The target is a bacterial acylphosphatase.

Target sequence: MAERRCWFVSGRVQGVWFRECTRREAERLGGLTGWVKNLPDGRVQVLAEGATDRLDALRLFLGEGPDLAAVERVMEASPPTTAGLEGFRVTG

Starting antibody Fv, with residues marked heavy or light and numbered sequentially along each chain: VH: EVQLQQSGAELVKAGASVKLSCPASGLTITKHASHWVKQRPEQGLEWIGRIYGFSGDTKFDPKFQGKATITADTSSNTAYLQLSSLTSEDTAVYYCARDTYKGFKYWGQGTTLTVSS VL: DIQMTQSSSSFSVSLGDRVTITCKATEDINKFLAWYQQKPGSAPRLLISGASKLKTGVPSRFSGSGSGKDYTLSITSLQTEDVATYYCQQYRNGPLTFGGGTKLEIK

Here is the predicted structure of the unmutated complex.
Amino acid sequence: MAERRCWFVSGRVQGVWFRECTRREAERLGGLTGWVKNLPDGRVQVLAEGATDRLDALRLFLGEGPDLAAVERVMEASPPTTAGLEGFRVTG
Amino acid sequence: EVQLQQSGAELVKAGASVKLSCPASGLTITKHASHWVKQRPEQGLEWIGRIYGFSGDTKFDPKFQGKATITADTSSNTAYLQLSSLTSEDTAVYYCARDTYKGFKYWGQGTTLTVSS
Amino acid sequence: DIQMTQSSSSFSVSLGDRVTITCKATEDINKFLAWYQQKPGSAPRLLISGASKLKTGVPSRFSGSGSGKDYTLSITSLQTEDVATYYCQQYRNGPLTFGGGTKLEIK
Repeated sequence: MAERRCWFVSGRVQGVWFRECTRREAERLGGLTGWVKNLPDGRVQVLAEGATDRLDALRLFLGEGPDLAAVERVMEASPPTTAGLEGFRVTG
Repeated sequence: EVQLQQSGAELVKAGASVKLSCPASGLTITKHASHWVKQRPEQGLEWIGRIYGFSGDTKFDPKFQGKATITADTSSNTAYLQLSSLTSEDTAVYYCARDTYKGFKYWGQGTTLTVSS
Repeated sequence: DIQMTQSSSSFSVSLGDRVTITCKATEDINKFLAWYQQKPGSAPRLLISGASKLKTGVPSRFSGSGSGKDYTLSITSLQTEDVATYYCQQYRNGPLTFGGGTKLEIK
């Protein structure tokens, strides 16, 4: 059963390949669509849609991040209501 | 540095319940998953189940449904395993482990449970 | 549920040997596979995740490979401290499952 989740990731998470590593991991997990982008305030925002088990696995990744990252917090928020998502991509 | 300091050995009568604890330092329970693993004497590893610290969601191997309960306390940074209706088959070492992604990187030292008749 | 089979329960080995331990899943696990080392009286130690990604502090003589259902752990020059039991574990889907273990014993 597919669901949609939105996360905000804070800490040292920009300029550390976070977005591209998130895109690669979502592709490796499979069955996920959505996007990842940097925010002006220094956070990273992730929107993902897929099966619960795949979303939980992606959430585990976000808590760790790539080697250069230092994730302080992952906060879940209500996902934006948008049209159907295609693929998983870096958007900002 | 990360430490998972499991509670001490337990000797418990058959039919009773026991609650094992796994407080951690150096890791925040809400960021990760906490897992419990059983190992009977000279036997292999059996996954019991896990709790996601970020959601409280649990999952168990079907063999432990109804036997095991896993909880987490964020204020004490502690995961718990409760085992009910103990039998001699429950005599084992119980490990807690933390999954920060890509495997169980951190393990407790194990708690020996002995179930007496 | 995904079952993991390690075809050999033990190997007799000599120091300096190249040792290969195999692990087979009942369905495709897409490299969501970890290897653990366990010595008597101690907790397991994570060696490899993602089928081939060696963890920090693990000697480079250890390596992992495989895809789909079939995976291997290799030790290229066995040392005395490598005498242990090795477990594979899939983490593709819950319930998570371990292989039965492969114990290395010195000849």

All structures and binding effects here are computed predictions, not experimental measurements.

## Design 1: heavy Y101→R + light N93→D

In the starting design, heavy Y101 in CDR-H3 hydrogen-bonds to the target's E25 and packs against E25, A57, L60 and F61. Light N93 in CDR-L3 hydrogen-bonds to target R54. Is this variant predicted to bind worse?

Yes, far worse, and no reliable complex emerges. Arginine may suit the largely hydrophobic patch poorly, though either mutation could be responsible.

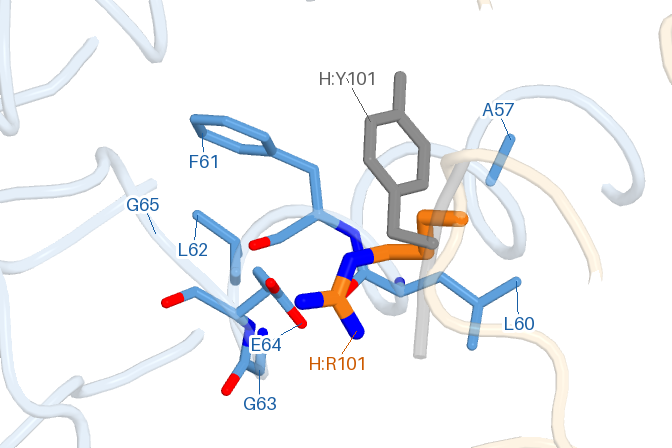
Heavy Y101→R is overlaid on the earlier pose near target A57, L60 and F61, with the old side chain gray, the new one orange and the target blue. Only one of the repeated predictions is pictured each time, with dashes for its possible hydrogen bonds; the text follows the consensus of the predictions, so the two can differ.

## Design 2: heavy F54→H + T100→R + Y101→D

Heavy F54 in CDR-H2 rests on the target's R59 and L60, heavy T100 grazes L60 and E64, and heavy Y101 covers the hydrophobic patch. Is predicted binding better, or not?

It is much worse, with no dependable pose. All three mutations put polar or charged groups near target L60, which probably prefers nonpolar company.

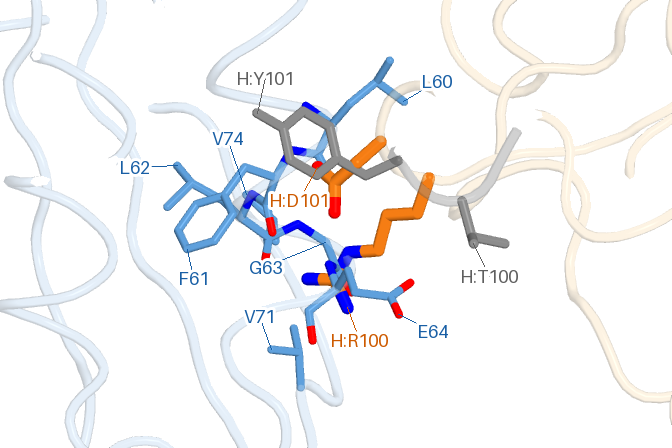
Heavy Y101→D + T100→R is overlaid on the earlier pose near target L60, F61 and E64.

## Design 3: light F32→M

Light F32 in CDR-L1 lies against the target's helical R28 and L29. Is methionine likely to gain or lose affinity?

It is predicted to lose a great deal, and its placement on the target becomes uncertain. Methionine is hydrophobic but flexible, so this site seems to need the flat, rigid face of a ring.

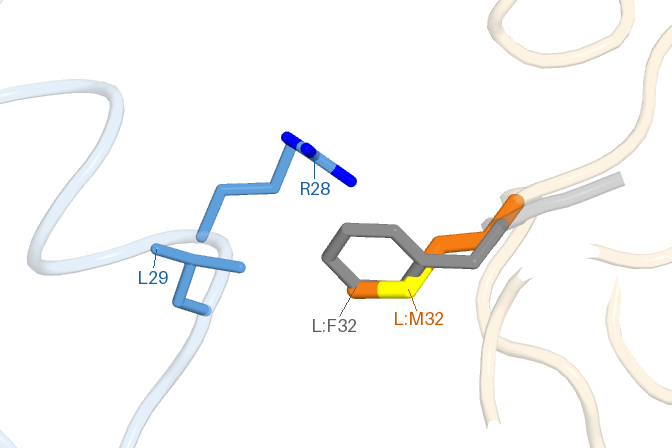
Light F32→M is shown with target R28 and L29.

## Design 4: light K31→E + F32→Y

Light K31 only brushes the target's R28, while light F32 packs on R28 and L29. Does this pair leave the target more firmly bound in the model?

Yes, more firmly. Light Y32 keeps the ring's packing and adds a hydrogen bond to target E25, a plausible source of the gain. Light E31 makes no steady contact, though removing a positive charge near R28 could also help. Both mutations carry forward into the current lead.

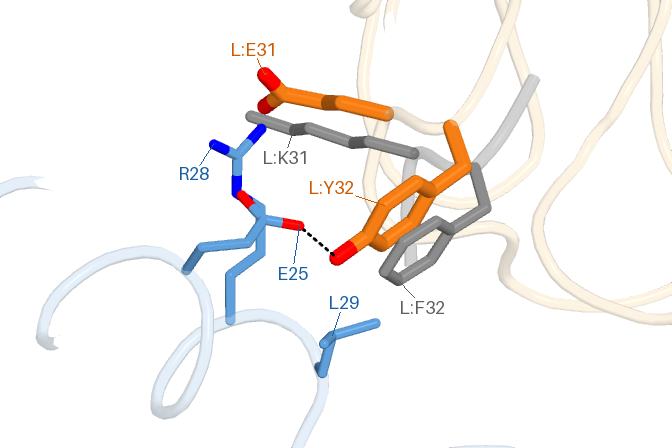
Light F32→Y + K31→E is shown with target E25, R28 and L29.

## Design 5: heavy Y101→H + K102→R + light N93→Y

Heavy Y101 links the target's E25 to the hydrophobic patch, heavy K102 forms a salt bridge with target D67, and light N93 bonds to target R54. Has predicted binding improved over the current lead?

No, it has declined sharply. Heavy H101 packs on target L29, A57 and L60 but loses E25 and F61. Heavy R102 pairs with E64 and bonds to the G65 backbone. Light Y93 packs on R54 and hydrogen-bonds to it and to the L29 backbone. These reasonable-looking contacts do not explain the drop.

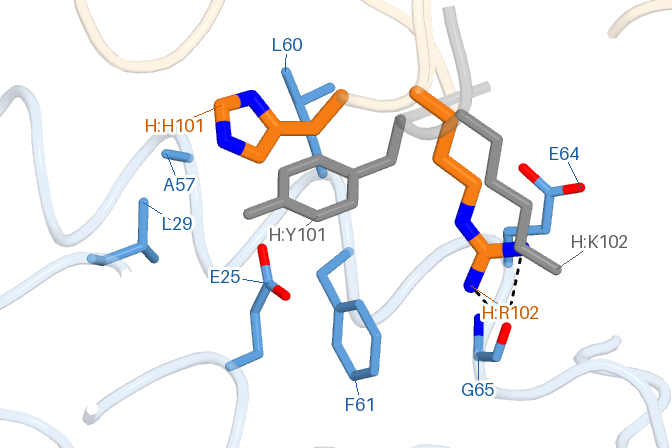
Heavy Y101→H + K102→R is shown with target E25, L29, A57, L60, E64 and G65.

## Design 6: light N93→Y

Here only light N93, with its hydrogen bond to the target's R54, changes. Is the variant expected to bind worse than the current lead?

Yes, far worse. Tyrosine hardly reaches R54, and light Y32 loses its packing on target L29. The bulky ring probably disturbs its neighbours, and this mutation could be enough to account for design 5.

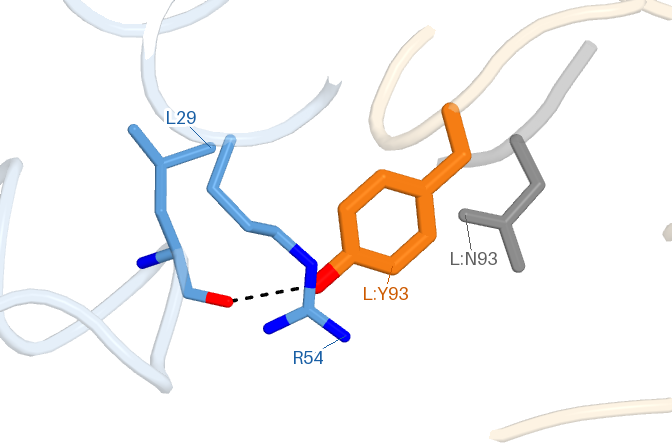
Light N93→Y is shown with target L29 and R54.

## Design 7: heavy F54→W

In the current lead, heavy F54 packs only on the target's R59. Is modelled binding better with tryptophan, or not?

Better, yes. Heavy W54 covers both R59 and L60, probably because its larger ring spans the arginine's aliphatic stem and the adjacent leucine. The mutation joins the current lead.

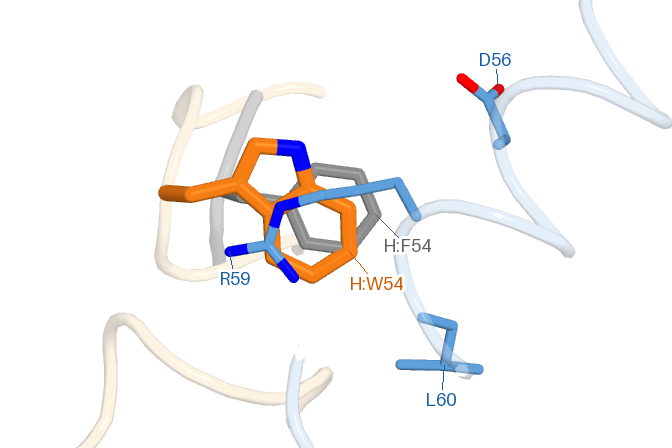
Heavy F54→W is shown with target D56, R59 and L60.

## Design 8: light N93→Y

The same mutation now meets a lead carrying heavy W54, where light N93 still bonds to the target's R54. Is a gain or a loss of affinity likely?

A large loss is predicted. Tyrosine both bonds to and packs on R54, but light R92 loses its bond to the target's L29 backbone, and heavy T100 its packing on E64. Again, the ring seems to fit at the expense of other contacts.

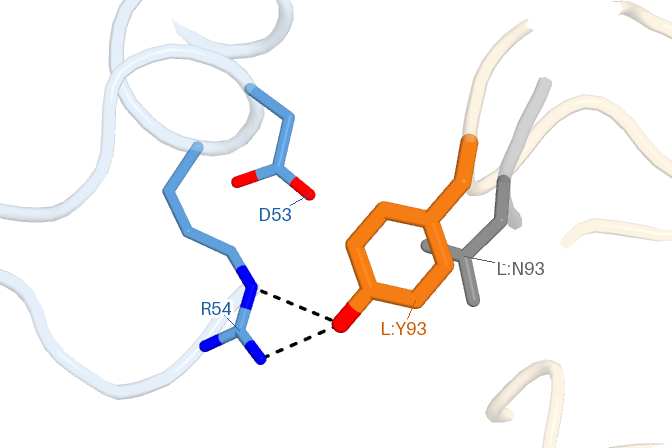
Light N93→Y is shown with target D53 and R54.

## Design 9: heavy Y101→F + light Y32→R

Both tyrosines hydrogen-bond to the target's E25. Heavy Y101 also covers the hydrophobic patch, while light Y32 packs on target R28 and L29 and bonds to the L29 backbone. Is the target expected to be held more firmly than by the current lead?

No, much less firmly, and the pose is unreliable. Both hydroxyls disappear, and a positive charge replaces the ring beside R28. Design 3 makes losing that ring the stronger suspect.

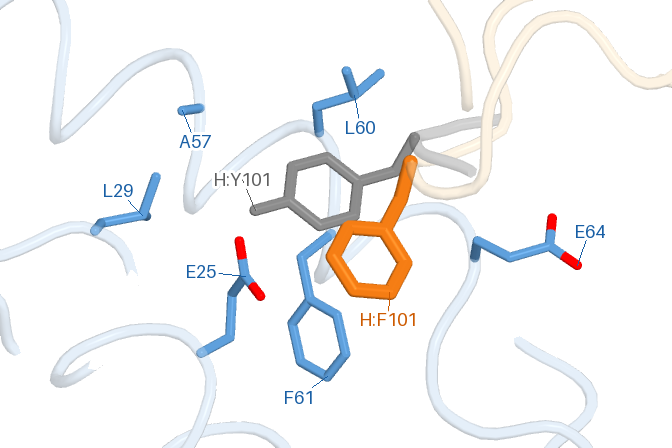
Heavy Y101→F is shown with target E25, A57, L60 and F61.

## Design 10: heavy Y101→D + K102→S + light Y32→E

The same two tyrosines flank the target's E25, and heavy K102 now only grazes target D67. Does predicted binding improve on the current lead?

No, it falls steeply, leaving no credible complex. Two rings give way to acids near E25, so lost packing and charge repulsion are both plausible causes.

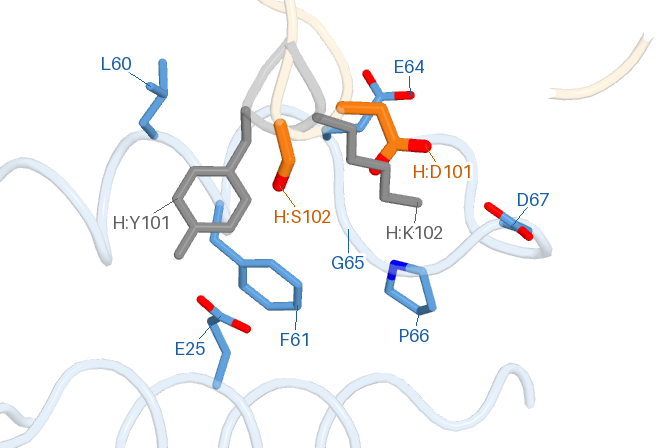
Heavy Y101→D + K102→S is overlaid on the earlier pose near target E25, L60, F61 and D67.

## Design 11: heavy Y52→K + light N30→T

Heavy Y52 in CDR-H2 packs on the target's D56. Light N30 hydrogen-bonds with target R28, including its backbone. Is this variant going to bind worse in the model?

Yes, far worse, with no trustworthy pose. Lysine might pair with D56 but gives up a ring, and threonine may be too short to replace asparagine's bond. Their effects cannot be separated.

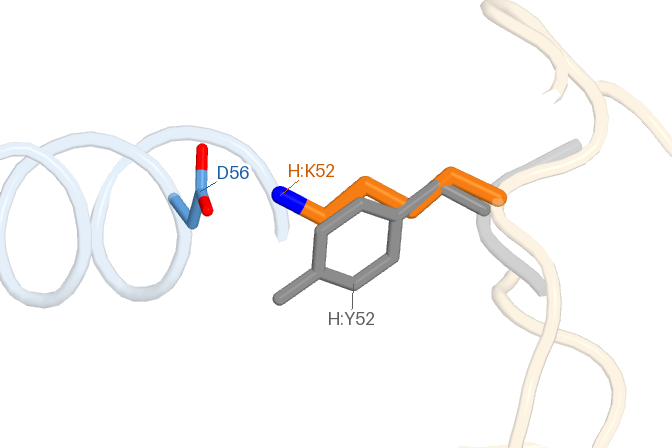
Heavy Y52→K is overlaid on the earlier pose beside target D56.

## Design 12: heavy K31→Y + light N93→G

Heavy K31 in CDR-H1 bonds to the target's V71 backbone and, through its own backbone, to R59. Light N93 bonds to target R54. Is predicted binding better, or not?

It is far worse, and the docking is uncertain. Glycine has no side chain to offer R54, and tyrosine may crowd the surface around V71.

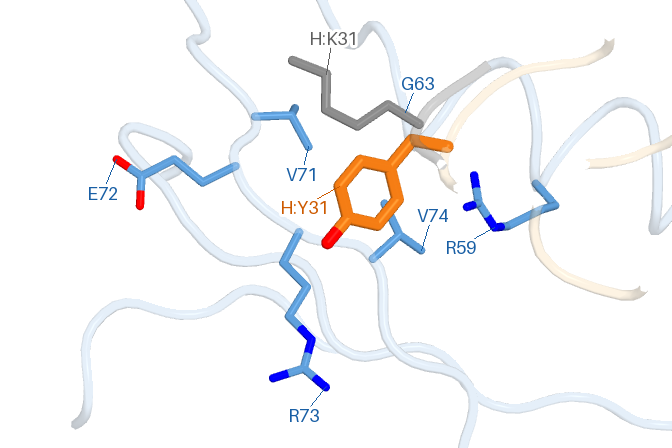
Heavy K31→Y is shown with target R59, G63 and V71 to V74.

## Design 13: heavy K31→L + Y101→H + light G50→Q

Heavy K31 bonds to the target's R59 and V71, and heavy Y101 contacts E25, A57, L60 and F61. Light G50 in CDR-L2 scarcely meets target R28. Is affinity likely to rise or fall?

It is predicted to rise. Heavy L31 keeps the backbone bond to R59 and trades the V71 bond for packing on G63, V71, E72 and R73. Light Q50 packs on R28. Heavy H101 retains only A57 and L60, but heavy K102 now packs on F61 and bonds to the G65 backbone. Heavy T100 takes over from heavy H32 in bonding to E64, and light E31 loses a backbone bond to R28.

Leucine's broad packing is an appealing explanation, although no single mutation can be credited. All three enter the current lead.

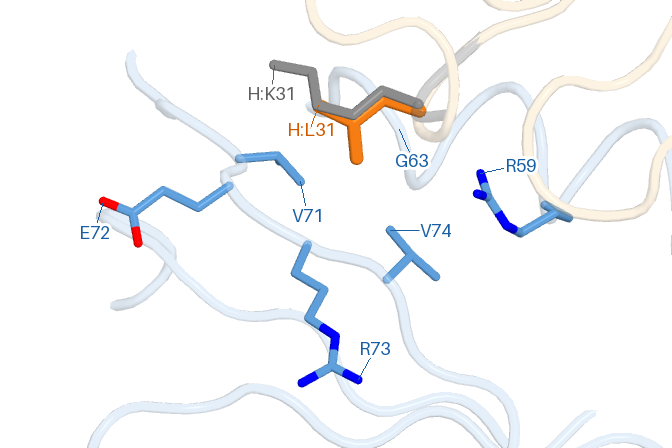
Heavy K31→L is shown with target R59, G63, V71, E72 and R73.

## Design 14: heavy L31→Y + light Y32→S

Heavy L31 nestles against the target's G63 and V71 to R73, while light Y32 engages E25, R28 and L29. Does the model bind the target more firmly after this pair?

No, far less firmly, without a reliable pose. Serine removes a ring that appears important. Tyrosine at heavy 31 features in another decline, but again with a second mutation that could explain it.

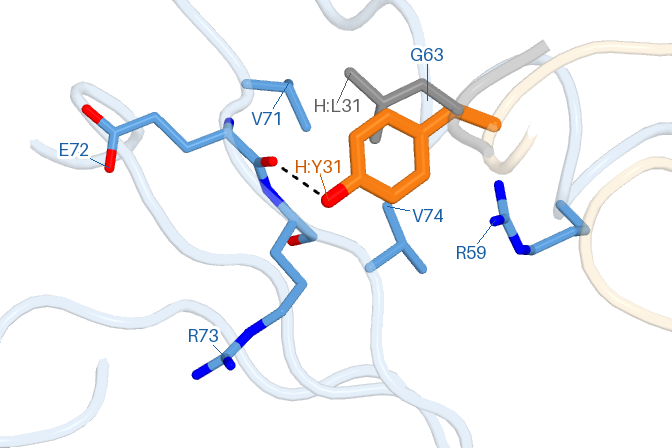
Heavy L31→Y is shown with target R59, G63 and V71 to V74.

## Design 15: heavy T30→Y

Heavy T30 in CDR-H1 hydrogen-bonds through its backbone to the target's R59. Has predicted binding improved over the current lead?

No, it has dropped greatly, and no convincing complex forms. Tyrosine has the same backbone atoms, so its bulk may clash or reshape the loop.

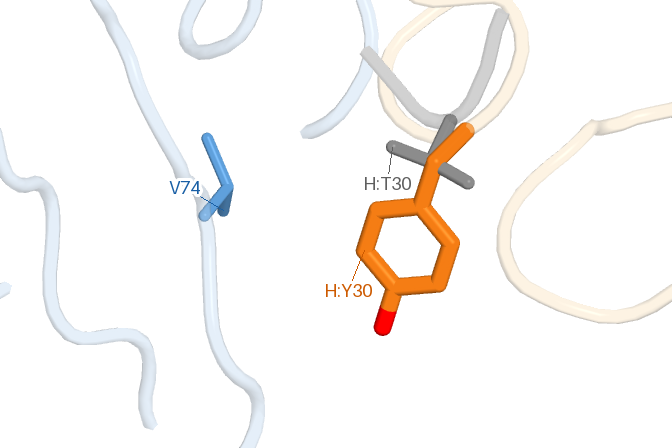
Heavy T30→Y is overlaid on the earlier pose near target V74.

## Design 16: light R92→Y

Light R92 in CDR-L3 bonds to the target's L29 backbone but sits near the like-charged R54. Is tyrosine expected to bind worse?

No, about equally. Light Y92 packs on R54 and bonds to it through its own backbone, and heavy K102 gains packing on target E64. However, the L29 bond goes, as does light N30's bond to the R28 backbone. Gains and losses seem to cancel, and the current lead keeps arginine.

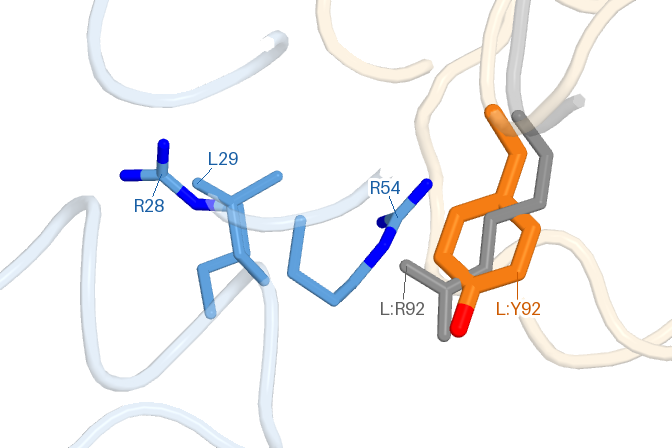
Light R92→Y is shown with target R28, L29 and R54.

## Design 17: heavy L31→V + A33→L + T100→K

Heavy L31 packs on the target's G63 and V71 to R73, heavy A33 just skims L60, and heavy T100 packs on and bonds to E64. Is computed binding better, or not?

It is much worse, with no dependable pose. Valine may fall short of the target's strand, while leucine and lysine may overfill spaces that suit small residues. Any of them could be the cause.

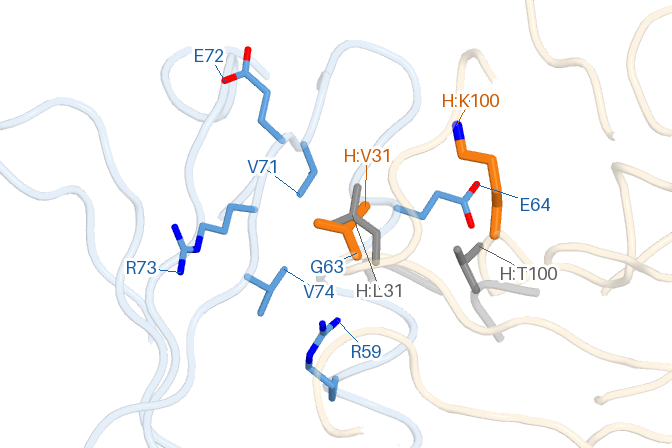
Heavy L31→V + T100→K is shown with target G63, E64 and V71 to V74.

## What the predictions favor

The best overall is design 13, predicted to bind far better than the start and with a confidently modelled interface. It carries heavy K31→L + F54→W + Y101→H and light K31→E + F32→Y + G50→Q.

Final sequence: VH: EVQLQQSGAELVKAGASVKLSCPASGLTITLHASHWVKQRPEQGLEWIGRIYGWSGDTKFDPKFQGKATITADTSSNTAYLQLSSLTSEDTAVYYCARDTHKGFKYWGQGTTLTVSS VL: DIQMTQSSSSFSVSLGDRVTITCKATEDINEYLAWYQQKPGSAPRLLISQASKLKTGVPSRFSGSGSGKDYTLSITSLQTEDVATYYCQQYRNGPLTFGGGTKLEIK

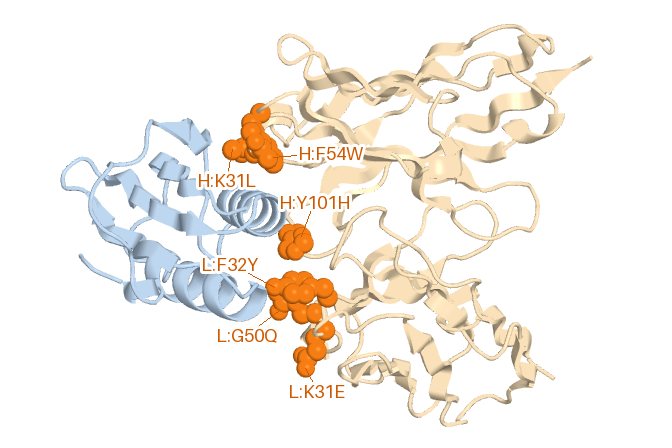
The final complex shows the target in pale blue, the binder in pale orange and the side chains that differ from the start as orange spheres.

The predictions favor aromatic rings against the target's helices. The clearest cases are tryptophan at heavy 54, across R59 and L60, and a ring at light 32, across R28 and L29, with tyrosine also reaching E25. Heavy Y52 covers D56 and L60, and heavy 101 accommodates tyrosine or histidine over A57 and L60. Leucine at heavy 31 and glutamine at light 50 add packing on the V71 to R73 stretch and on R28, though their individual contributions are unknown.

Compact polar residues suit the surrounding sites: light N93 at target R54, light N30 at R28, heavy T30 at R59 and heavy T100 at E64. Heavy K102 reaches F61 and G65, and light 92 tolerates arginine or tyrosine.

The models argue most directly against removing the ring at light 32 or placing tyrosine at light 93 or heavy 30. Charged residues at heavy 101 also look unfavorable, though they appear only alongside other mutations.